The target is a uracil DNA glycosylase superfamily protein from Pseudomonadota.

Target sequence: MPNSLSIFYHHAHVDEPKSLGDTAILTHRLAQLSVSHIAPLTAFVEDLRSQRNLTHEIPHFDPFDGGTLAECLFLLEAPGSRAVESGFISRNNPDETAKNFFTFNREAGLDRRRTVVWNVVPWYVGTGQKIRPVTLKDIRDAEPALRSLLPLLPNLKVVVLVGQKPPERKRCFGN

Starting nanobody, numbered sequentially along the chain: EVQLVESGGGVVQPGGSLRLSCVASRITISRNSNAWYRQTPGNQRDWLATITRGGSTYYADSVKGRFTVSRDNAKNTVYLQMNSLRPEDTALYYCRDYNGDYWGQGTLVTVSS

Computed backbone of the complex, before any changes:
């Protein structure tokens, strides 16, 4: 029988579509929030959570991605309900958008450890299970957070905007 | 102009301790996370420790258990207590505020046998 350390090691390395739907895998991912390439981003999320009220759900960066070492940032629009439930912005979340993103990156041969995934608006913009469209006000409210994030990604070479991309977002990244 | 000024560096024998200070002006250090980094010649700055706005602390594996980050909001100061120092801890040490990407000038720590 495998010992408990061997079992823990296996769950900590599971990288499959929708795998964060499994409670054991999720628990092992949560235990990695303090690893070196992620911890500064975990701190960033904690700052955001403190600055906003508890009605705004802000998931963490995924320890399986590149974190502070990433060369490519994928910016999605806002967290979905599965990201809020898992607590992660992750291509391993149990939803179809995450699965499609996982598959596209795997097929493109992009090593996830060279990438990081985040949102233009870091907090959930719905009530309960009912998400709403992101507004221009949401994007403007979120701009300071994005500006504070970018210095935490010193190796960043490219930003890929996924989904809706209002022109004002491009101005936020430039001077 | 925002300034972060590190102090407390010096020469110490292996196994010794030092306490670094980072005094900030023109920003309120408690509004964002603060971090310590170190750098050796020819290398990128290595992250060591972060204290969040809410007071949570995070450490790089290389210093966990030996270094402690703390903050005194009344003095607008971040500290790094370094215990059980080793020769590989020799570096220029920097503090940083997460808002606006502000860095200090650095304070030199030499751990020498």
């Amino acid at each position: 029988m495998p010992n408990s350390l061997s079992i823990f090691y296996h769950h900590a390395h599971v990288d499959e579509p929708k795998s964060l739907g499994d409670t054991a895998i999720l628990t092992h991912r949560l235990a990695q929030l303090s690893v070196s390439h992620i911890a500064p981003l975990t701190a960033f999320v904690e700052d955001l959570r403190s600055q906003r009220n508890l009605t705004h759900e802000i998931p963490h960066f995924d320890p399986f991605d590149g974190g502070t070492l990433a060369e490519c940032l994928f910016l999605l629009e806002a967290p979905g309900s599965r990201a809020v439930e898992s607590g992660f912005i992750s291509r391993n979340n149990p939803d179809e958008t995450a699965k499609n993103f996982f598959t596209f990156n795997r097929e493109a041969g992009l090593d996830r450890r060279r990438t990081v995934v985040w949102n233009v608006v870091p907090w959930y913009v719905g009530t309960g299970q009912k998400i709403r469209p992101v507004t221009l006000k949401d994007i403007r409210d979120a701009e300071p957070a994005l500006r504070s994030l970018l210095p935490l990604l010193p190796n960043l070479k490219v930003v890929v905007l996924v989904g809706q991309k209002p022109p004002e977002r491009k101005r936020c990244f430039g001077n | 102009e925002v300034q972060l000024v590190e102090s407390g560096g010096g020469v110490v024998q292996p196994g010794g301790s030092l306490r670094l200070s980072c005094v900030a002006s023109r920003i309120t250090i408690s509004r964002n996370s603060n971090a310590w980094y170190r750098q050796t010649p020819g290398n990128q700055r290595d992250w060591l420790a972060t204290i969040t706005r809410g007071g949570s602390t995070y450490y790089a594996d290389s210093v966990k258990g030996r270094f402690t980050v703390s903050r005194d909001n009344a003095k607008n100061t971040v500290y790094l207590q370094m215990n059980s120092l080793r020769p590989e801890d020799t570096a220029l040490y920097y503090c940083r505020d997460y808002n606006g990407d502000y860095w200090g000038q650095g304070t030199l720590v030499t751990v020498s046998s």

Every structure and every effect on binding described here comes from computation, not from measurement.

## Step 1: positions 31 and 53

Mutating the binder's Arg31 to Trp and Arg53 to Glu brings a large predicted loss. In the starting design, Arg31 in CDR1 only grazes target Gln51, while Arg53 in CDR2 packs against target Ser50 and Gln51 and makes a backbone hydrogen bond with Asp47. The variant cannot be placed reliably. Glutamate may be repelled by the target's acidic Glu46 and Asp47, though the bulky tryptophan could also contribute.

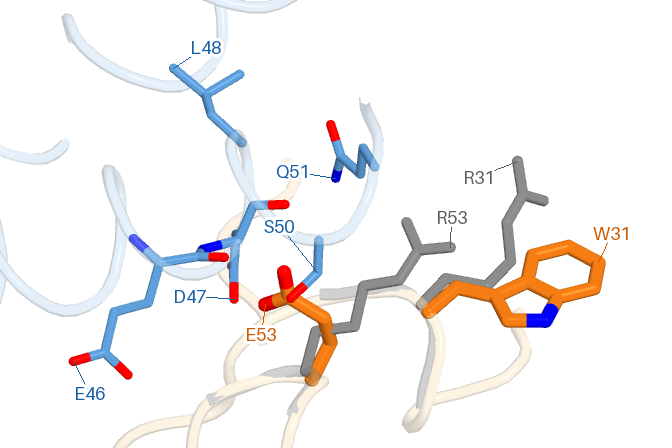
Arg53 to Glu and Arg31 to Trp, overlaid on the earlier pose, with old side chains gray, new ones orange and target residues, including Asp47, Ser50 and Gln51, blue. In every panel, a dashed line is a polar contact in that particular model; some don't hold up in repeat predictions, and the text doesn't count them.

## Step 2: positions 58 and 98

Tyr58 to Phe with Tyr98 to Arg is predicted to impair binding severely. Binder Tyr58, in CDR2, lies against target Ser34, Ala39, Thr42, Ala43 and Glu46, and hydrogen-bonds to Glu46. Tyr98, in CDR3, covers target Ala43, Phe44 and Leu152 and bonds to the backbone of Pro40. No dependable pose remains, plausibly because one mutation removes a hydroxyl and the other brings charge to a nonpolar patch.

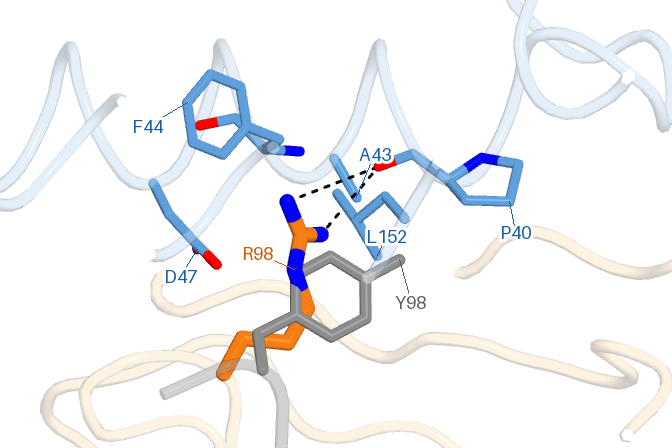
Tyr98 to Arg, with target Pro40, Ala43, Phe44, Asp47 and Leu152.

## Step 3: positions 53 and 99

With Arg53 to Phe and Asn99 to Phe, the nanobody is predicted to bind far more weakly. Its position on the target becomes uncertain. Asn99 in CDR3 only brushes target Ser148, so the better-connected Arg53 is the likelier cause: an aromatic ring lacks its charge and flexibility beside a polar surface.

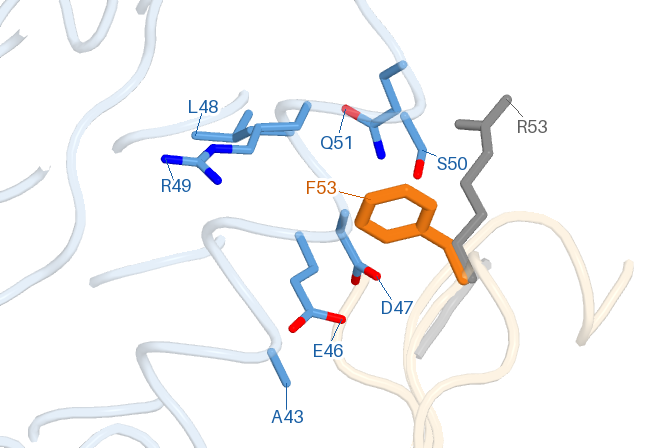
Arg53 to Phe, overlaid on the earlier pose, near target Asp47, Ser50 and Gln51.

## Step 4: positions 31 and 52

Arg31 to Asn and Thr52 to Ser give a predicted gain, and this variant becomes the current lead. Asn31, like the arginine, just reaches target Gln51. In CDR2, Ser52 keeps threonine's packing on target Ala43 and adds a hydrogen bond to Glu46. Elsewhere, framework Asp61 gains a backbone hydrogen bond with target Ser36, while binder Arg53 stops packing on Ser50. Dropping a methyl group may let the hydroxyl at 52 orient toward Glu46, but neither mutation is tested alone.

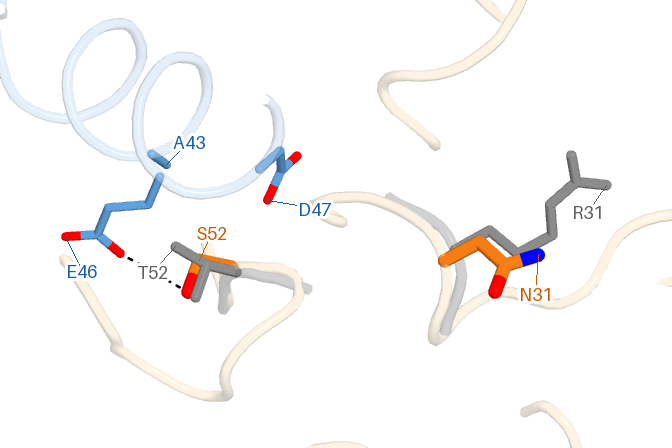
Thr52 to Ser and Arg31 to Asn, with target Ala43, Glu46 and Asp47.

## Step 5: positions 50 and 59

A large predicted loss follows Thr50 to Asp and Tyr59 to Asn. These CDR2 residues make only glancing contact, Thr50 with target Ala43 and Tyr59 with target Ser36, yet the variant has no trustworthy pose. Such light contacts explain little. One possibility is that aspartate must shed water beside a nonpolar surface with no partner for its charge.

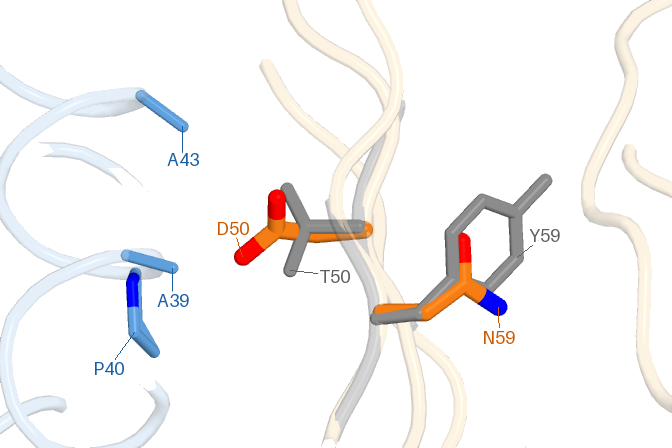
Thr50 to Asp and Tyr59 to Asn, overlaid on the earlier pose, with target Ala39, Pro40 and Ala43.

## Step 6: position 57

Thr57 to Leu leaves predicted binding essentially unchanged. Neither side chain at this CDR2 position makes lasting contact with the target, so the added hydrophobic surface apparently has nothing to cover. The current lead keeps Thr57.

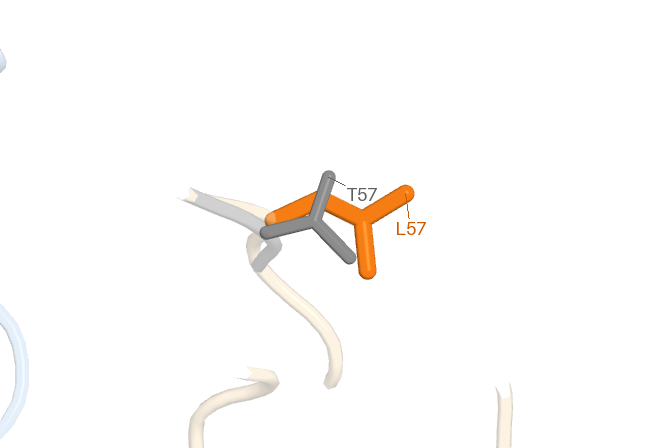
Thr57 to Leu, with no target residue close enough to be drawn.

## Step 7: positions 29 and 99

Ile29 to Val together with Asn99 to Met is predicted to improve binding, and both pass into the current lead. Position 29, in CDR1, makes no stable target contact before or after. Met99 gives up asparagine's faint touch on target Ser148, and binder Ser52 loses its packing on Ala43. The contacts do not account for this gain.

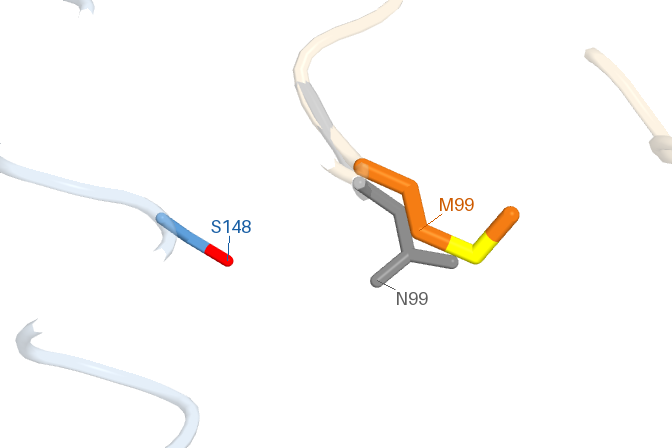
Asn99 to Met, with target Ser148.

## Step 8: position 54

The Gly54 to Pro variant is predicted to bind more tightly and takes over as the current lead. Glycine has no persistent target contact here, whereas proline packs against target Glu46. Nearby, binder Ser52 regains its packing on Ala43 and also rests against Glu46. Proline restricts backbone rotation, so it may both supply contact surface and hold CDR2 in a shape that suits the target helix.

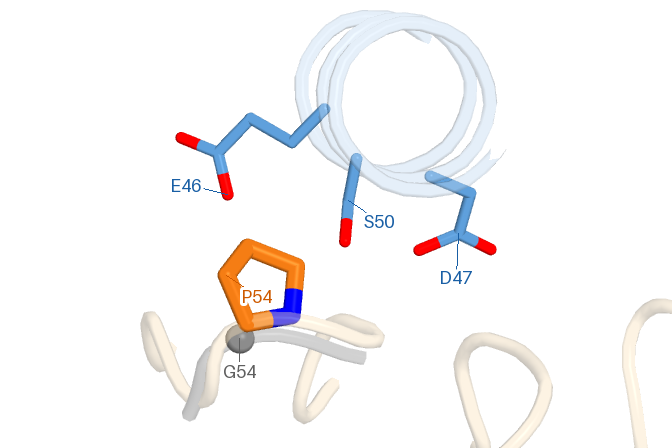
Gly54 to Pro, with target Glu46, Asp47 and Ser50.

## Step 9: position 33

Ser33 to Tyr produces a large predicted loss. This CDR1 serine hydrogen-bonds to target Asp47 through both its backbone and its side chain. With tyrosine, no credible complex emerges. Although tyrosine also has a hydroxyl, it sits at the far end of a ring that is probably too large for so close an approach.

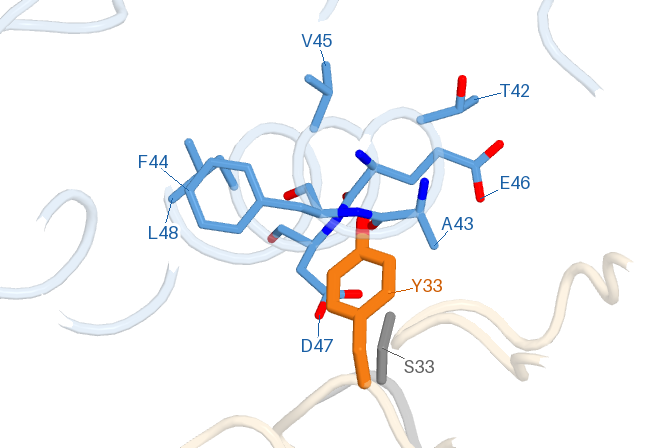
Ser33 to Tyr, overlaid on the earlier pose, near target Ala43, Phe44, Glu46 and Asp47.

## Step 10: positions 33 and 53

Combining Ser33 to Lys with Arg53 to Ser is predicted to impair binding greatly. In the current lead, both residues bond to target Asp47, and Arg53 also packs along Asp47, Ser50 and Gln51 and hydrogen-bonds to Ser50. The variant's placement is unreliable. Lysine complements aspartate in charge but may be too long at 33, while serine seems too short to replace the arginine.

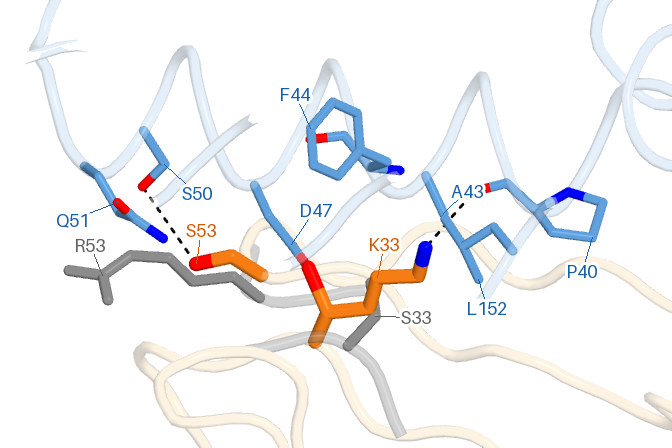
Ser33 to Lys and Arg53 to Ser, with target residues including Phe44, Asp47, Ser50 and Gln51.

## Step 11: positions 32 and 54

The design carrying Asn32 to Ser and Pro54 to Ala is predicted to bind much more weakly. Asn32 in CDR1 hydrogen-bonds to target Gln51, but the shorter serine merely skims Asp47. Alanine loses proline's packing on target Glu46 and presumably its restraint on the loop. Each mutation removes a contact, and their shares of the loss are unknown.

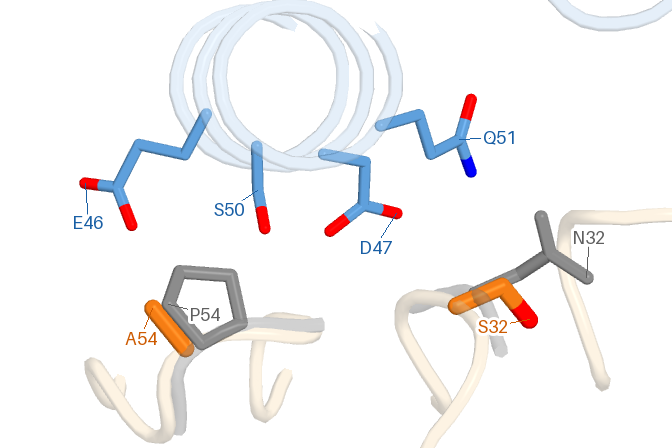
Asn32 to Ser and Pro54 to Ala, with target Glu46, Asp47, Ser50 and Gln51.

## Step 12: positions 33 and 52

Ser33 to Thr and Ser52 to Thr result in a large predicted loss. The serines hydrogen-bond to target Asp47 and Glu46 respectively. Threonine keeps the hydroxyl and adds just a methyl group, yet the pose becomes uncertain. The starting design accommodates Thr52, so crowding at 33 is the likelier explanation, although Pro54 may have tightened the space around 52.

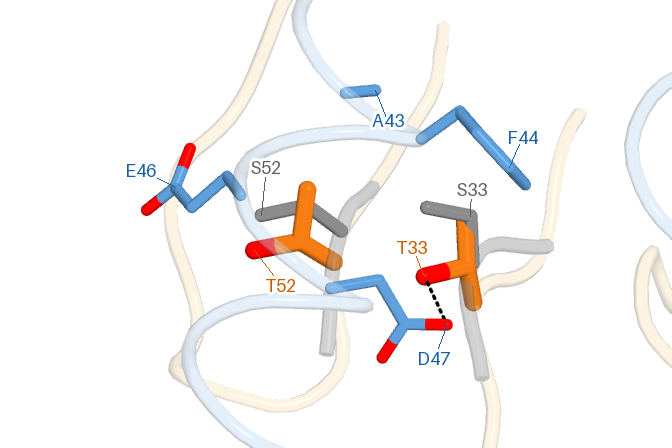
Ser52 to Thr and Ser33 to Thr, with target Ala43, Phe44, Glu46 and Asp47.

## Step 13: positions 31 and 53

Changing Asn31 to Glu and Arg53 to Gln is predicted to impair binding sharply. In the current lead, Asn31 has a backbone hydrogen bond with target Gln51, and Arg53 runs along Asp47, Ser50 and Gln51. The variant settles into no convincing arrangement. Adding a negative charge and removing a positive one probably works against binding near target Asp47.

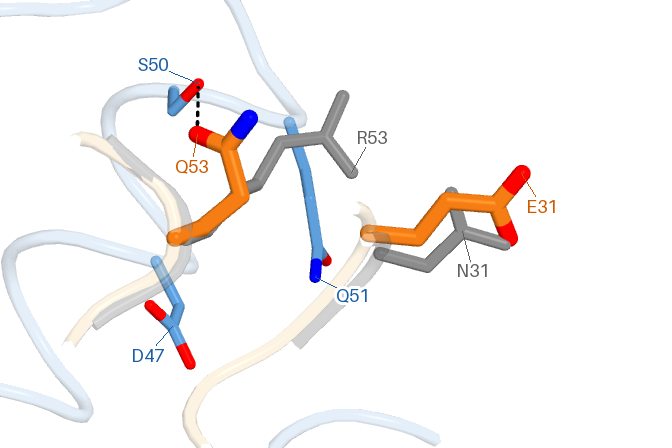
Arg53 to Gln and Asn31 to Glu, with target Asp47, Ser50 and Gln51.

## Step 14: position 98

Tyr98 to Thr gives a predicted loss. Threonine still packs on target Leu152, but loses tyrosine's contacts with Ala43 and Phe44 and its hydrogen bond to the Pro40 backbone. Binder Met99 gains a backbone hydrogen bond with target Ser148, while binder Asn32 loses its bond to Gln51. The small side chain evidently cannot span the patch that the ring covers.

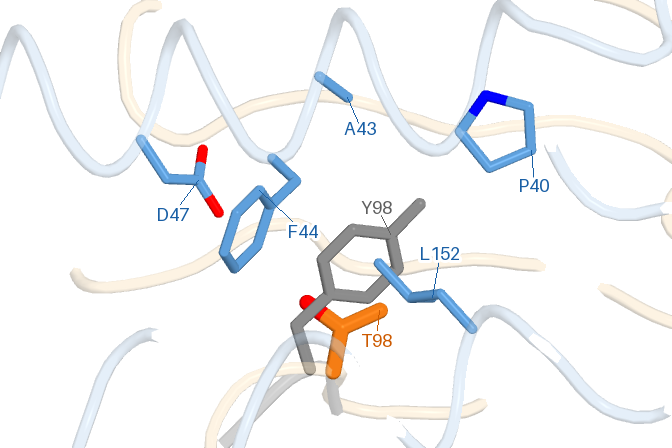
Tyr98 to Thr, with target Pro40, Ala43, Phe44, Asp47 and Leu152.

## Step 15: positions 54 and 58

Predicted binding is far weaker with Pro54 to Lys and Tyr58 to Thr. Both original residues touch target Glu46, and Tyr58 also covers the surface from Ser34 to Ala43. No reliable complex is modelled. Lysine could in principle pair with Glu46, but that seems insufficient to offset losing both proline's rigidity and tyrosine's broad ring.

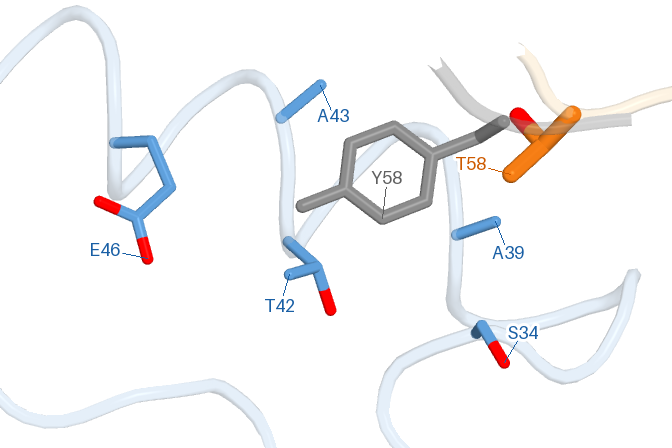
Tyr58 to Thr, with target Ser34, Ala39, Thr42, Ala43 and Glu46.

## Step 16: position 59

Tyr59 to Val makes no appreciable difference to predicted binding, and the current lead retains Tyr59. Only a marginal contact with target Ser36 disappears. This ring appears dispensable, unlike that of its neighbour Tyr58, which makes Asp50 the stronger suspect in step 5 without clearing Asn59.

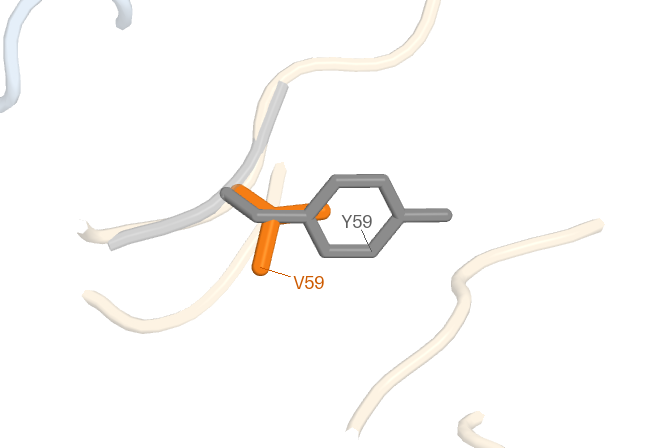
Tyr59 to Val, with no target residue near enough to be drawn.

## Step 17: positions 98 and 100

Tyr98 to Arg with Gly100 to Thr yields a large predicted loss. Arginine forms a salt bridge with target Asp47, hydrogen-bonds to Ser148 and packs against both of them and Phe44, but abandons Pro40, Ala43 and Leu152. Thr100 loses glycine's light touch on Ser148, and binder Asp101 comes away from target Pro151. The new polar contacts apparently cannot repay the lost nonpolar packing, though replacing glycine may also distort CDR3.

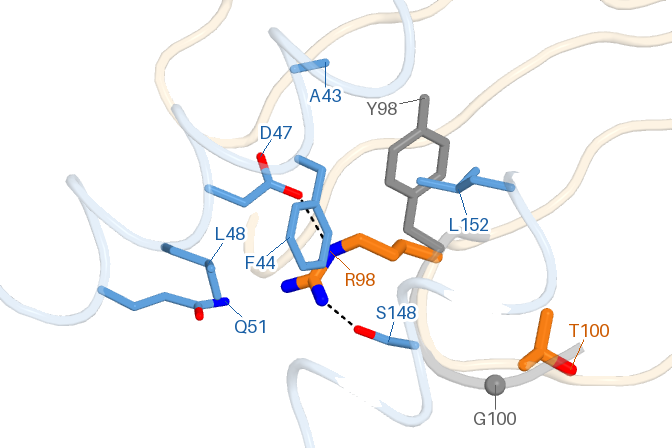
Tyr98 to Arg and Gly100 to Thr, with target residues including Phe44, Asp47, Ser148 and Leu152.

## The final design

The best design overall comes from step 8. It carries Ile29 to Val, Arg31 to Asn, Thr52 to Ser, Gly54 to Pro and Asn99 to Met, has a confidently modelled interface, and is predicted to bind far more tightly than the starting nanobody.

Final sequence: EVQLVESGGGVVQPGGSLRLSCVASRITVSNNSNAWYRQTPGNQRDWLATISRPGSTYYADSVKGRFTVSRDNAKNTVYLQMNSLRPEDTALYYCRDYMGDYWGQGTLVTVSS

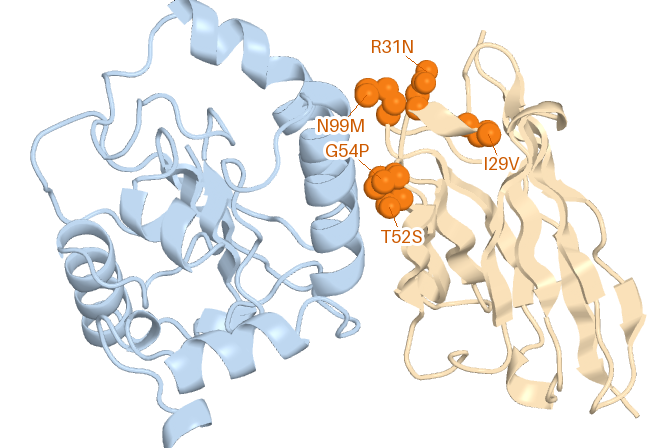
The whole final complex, with the target pale blue, the binder pale orange and the side chains that differ from the start as orange spheres.

## What this target wants from a binder

The predictions favor a close fit along the target helix from Ala39 to Gln51. Its acidic residues suit small hydrogen-bonding side chains: binder Ser33 at Asp47, and Ser52 and Ser56 at Glu46, with a rigid Pro54 packed alongside. Binder Asn31, Asn32 and the long Arg53 engage the end of this stretch around Ser50 and Gln51.

The less polar surface favors tyrosines, which combine packing with a hydrogen bond: binder Tyr58 over Ala39, Thr42 and Ala43, and Tyr98 over Ala43, Phe44 and Leu152. Binder Gln44, Trp47, Asp61, Arg96 and Asp101 add contacts but are untested, as is Ser56. Positions 57 and 59 each tolerate the aliphatic replacement tried.

The predictions argue against enlarging Ser33 or shrinking Tyr98. They also disfavor replacing Arg53 or Tyr58, putting arginine at 98, and adding acidic residues at 31, 50 or 53, although that evidence comes entirely from paired mutations.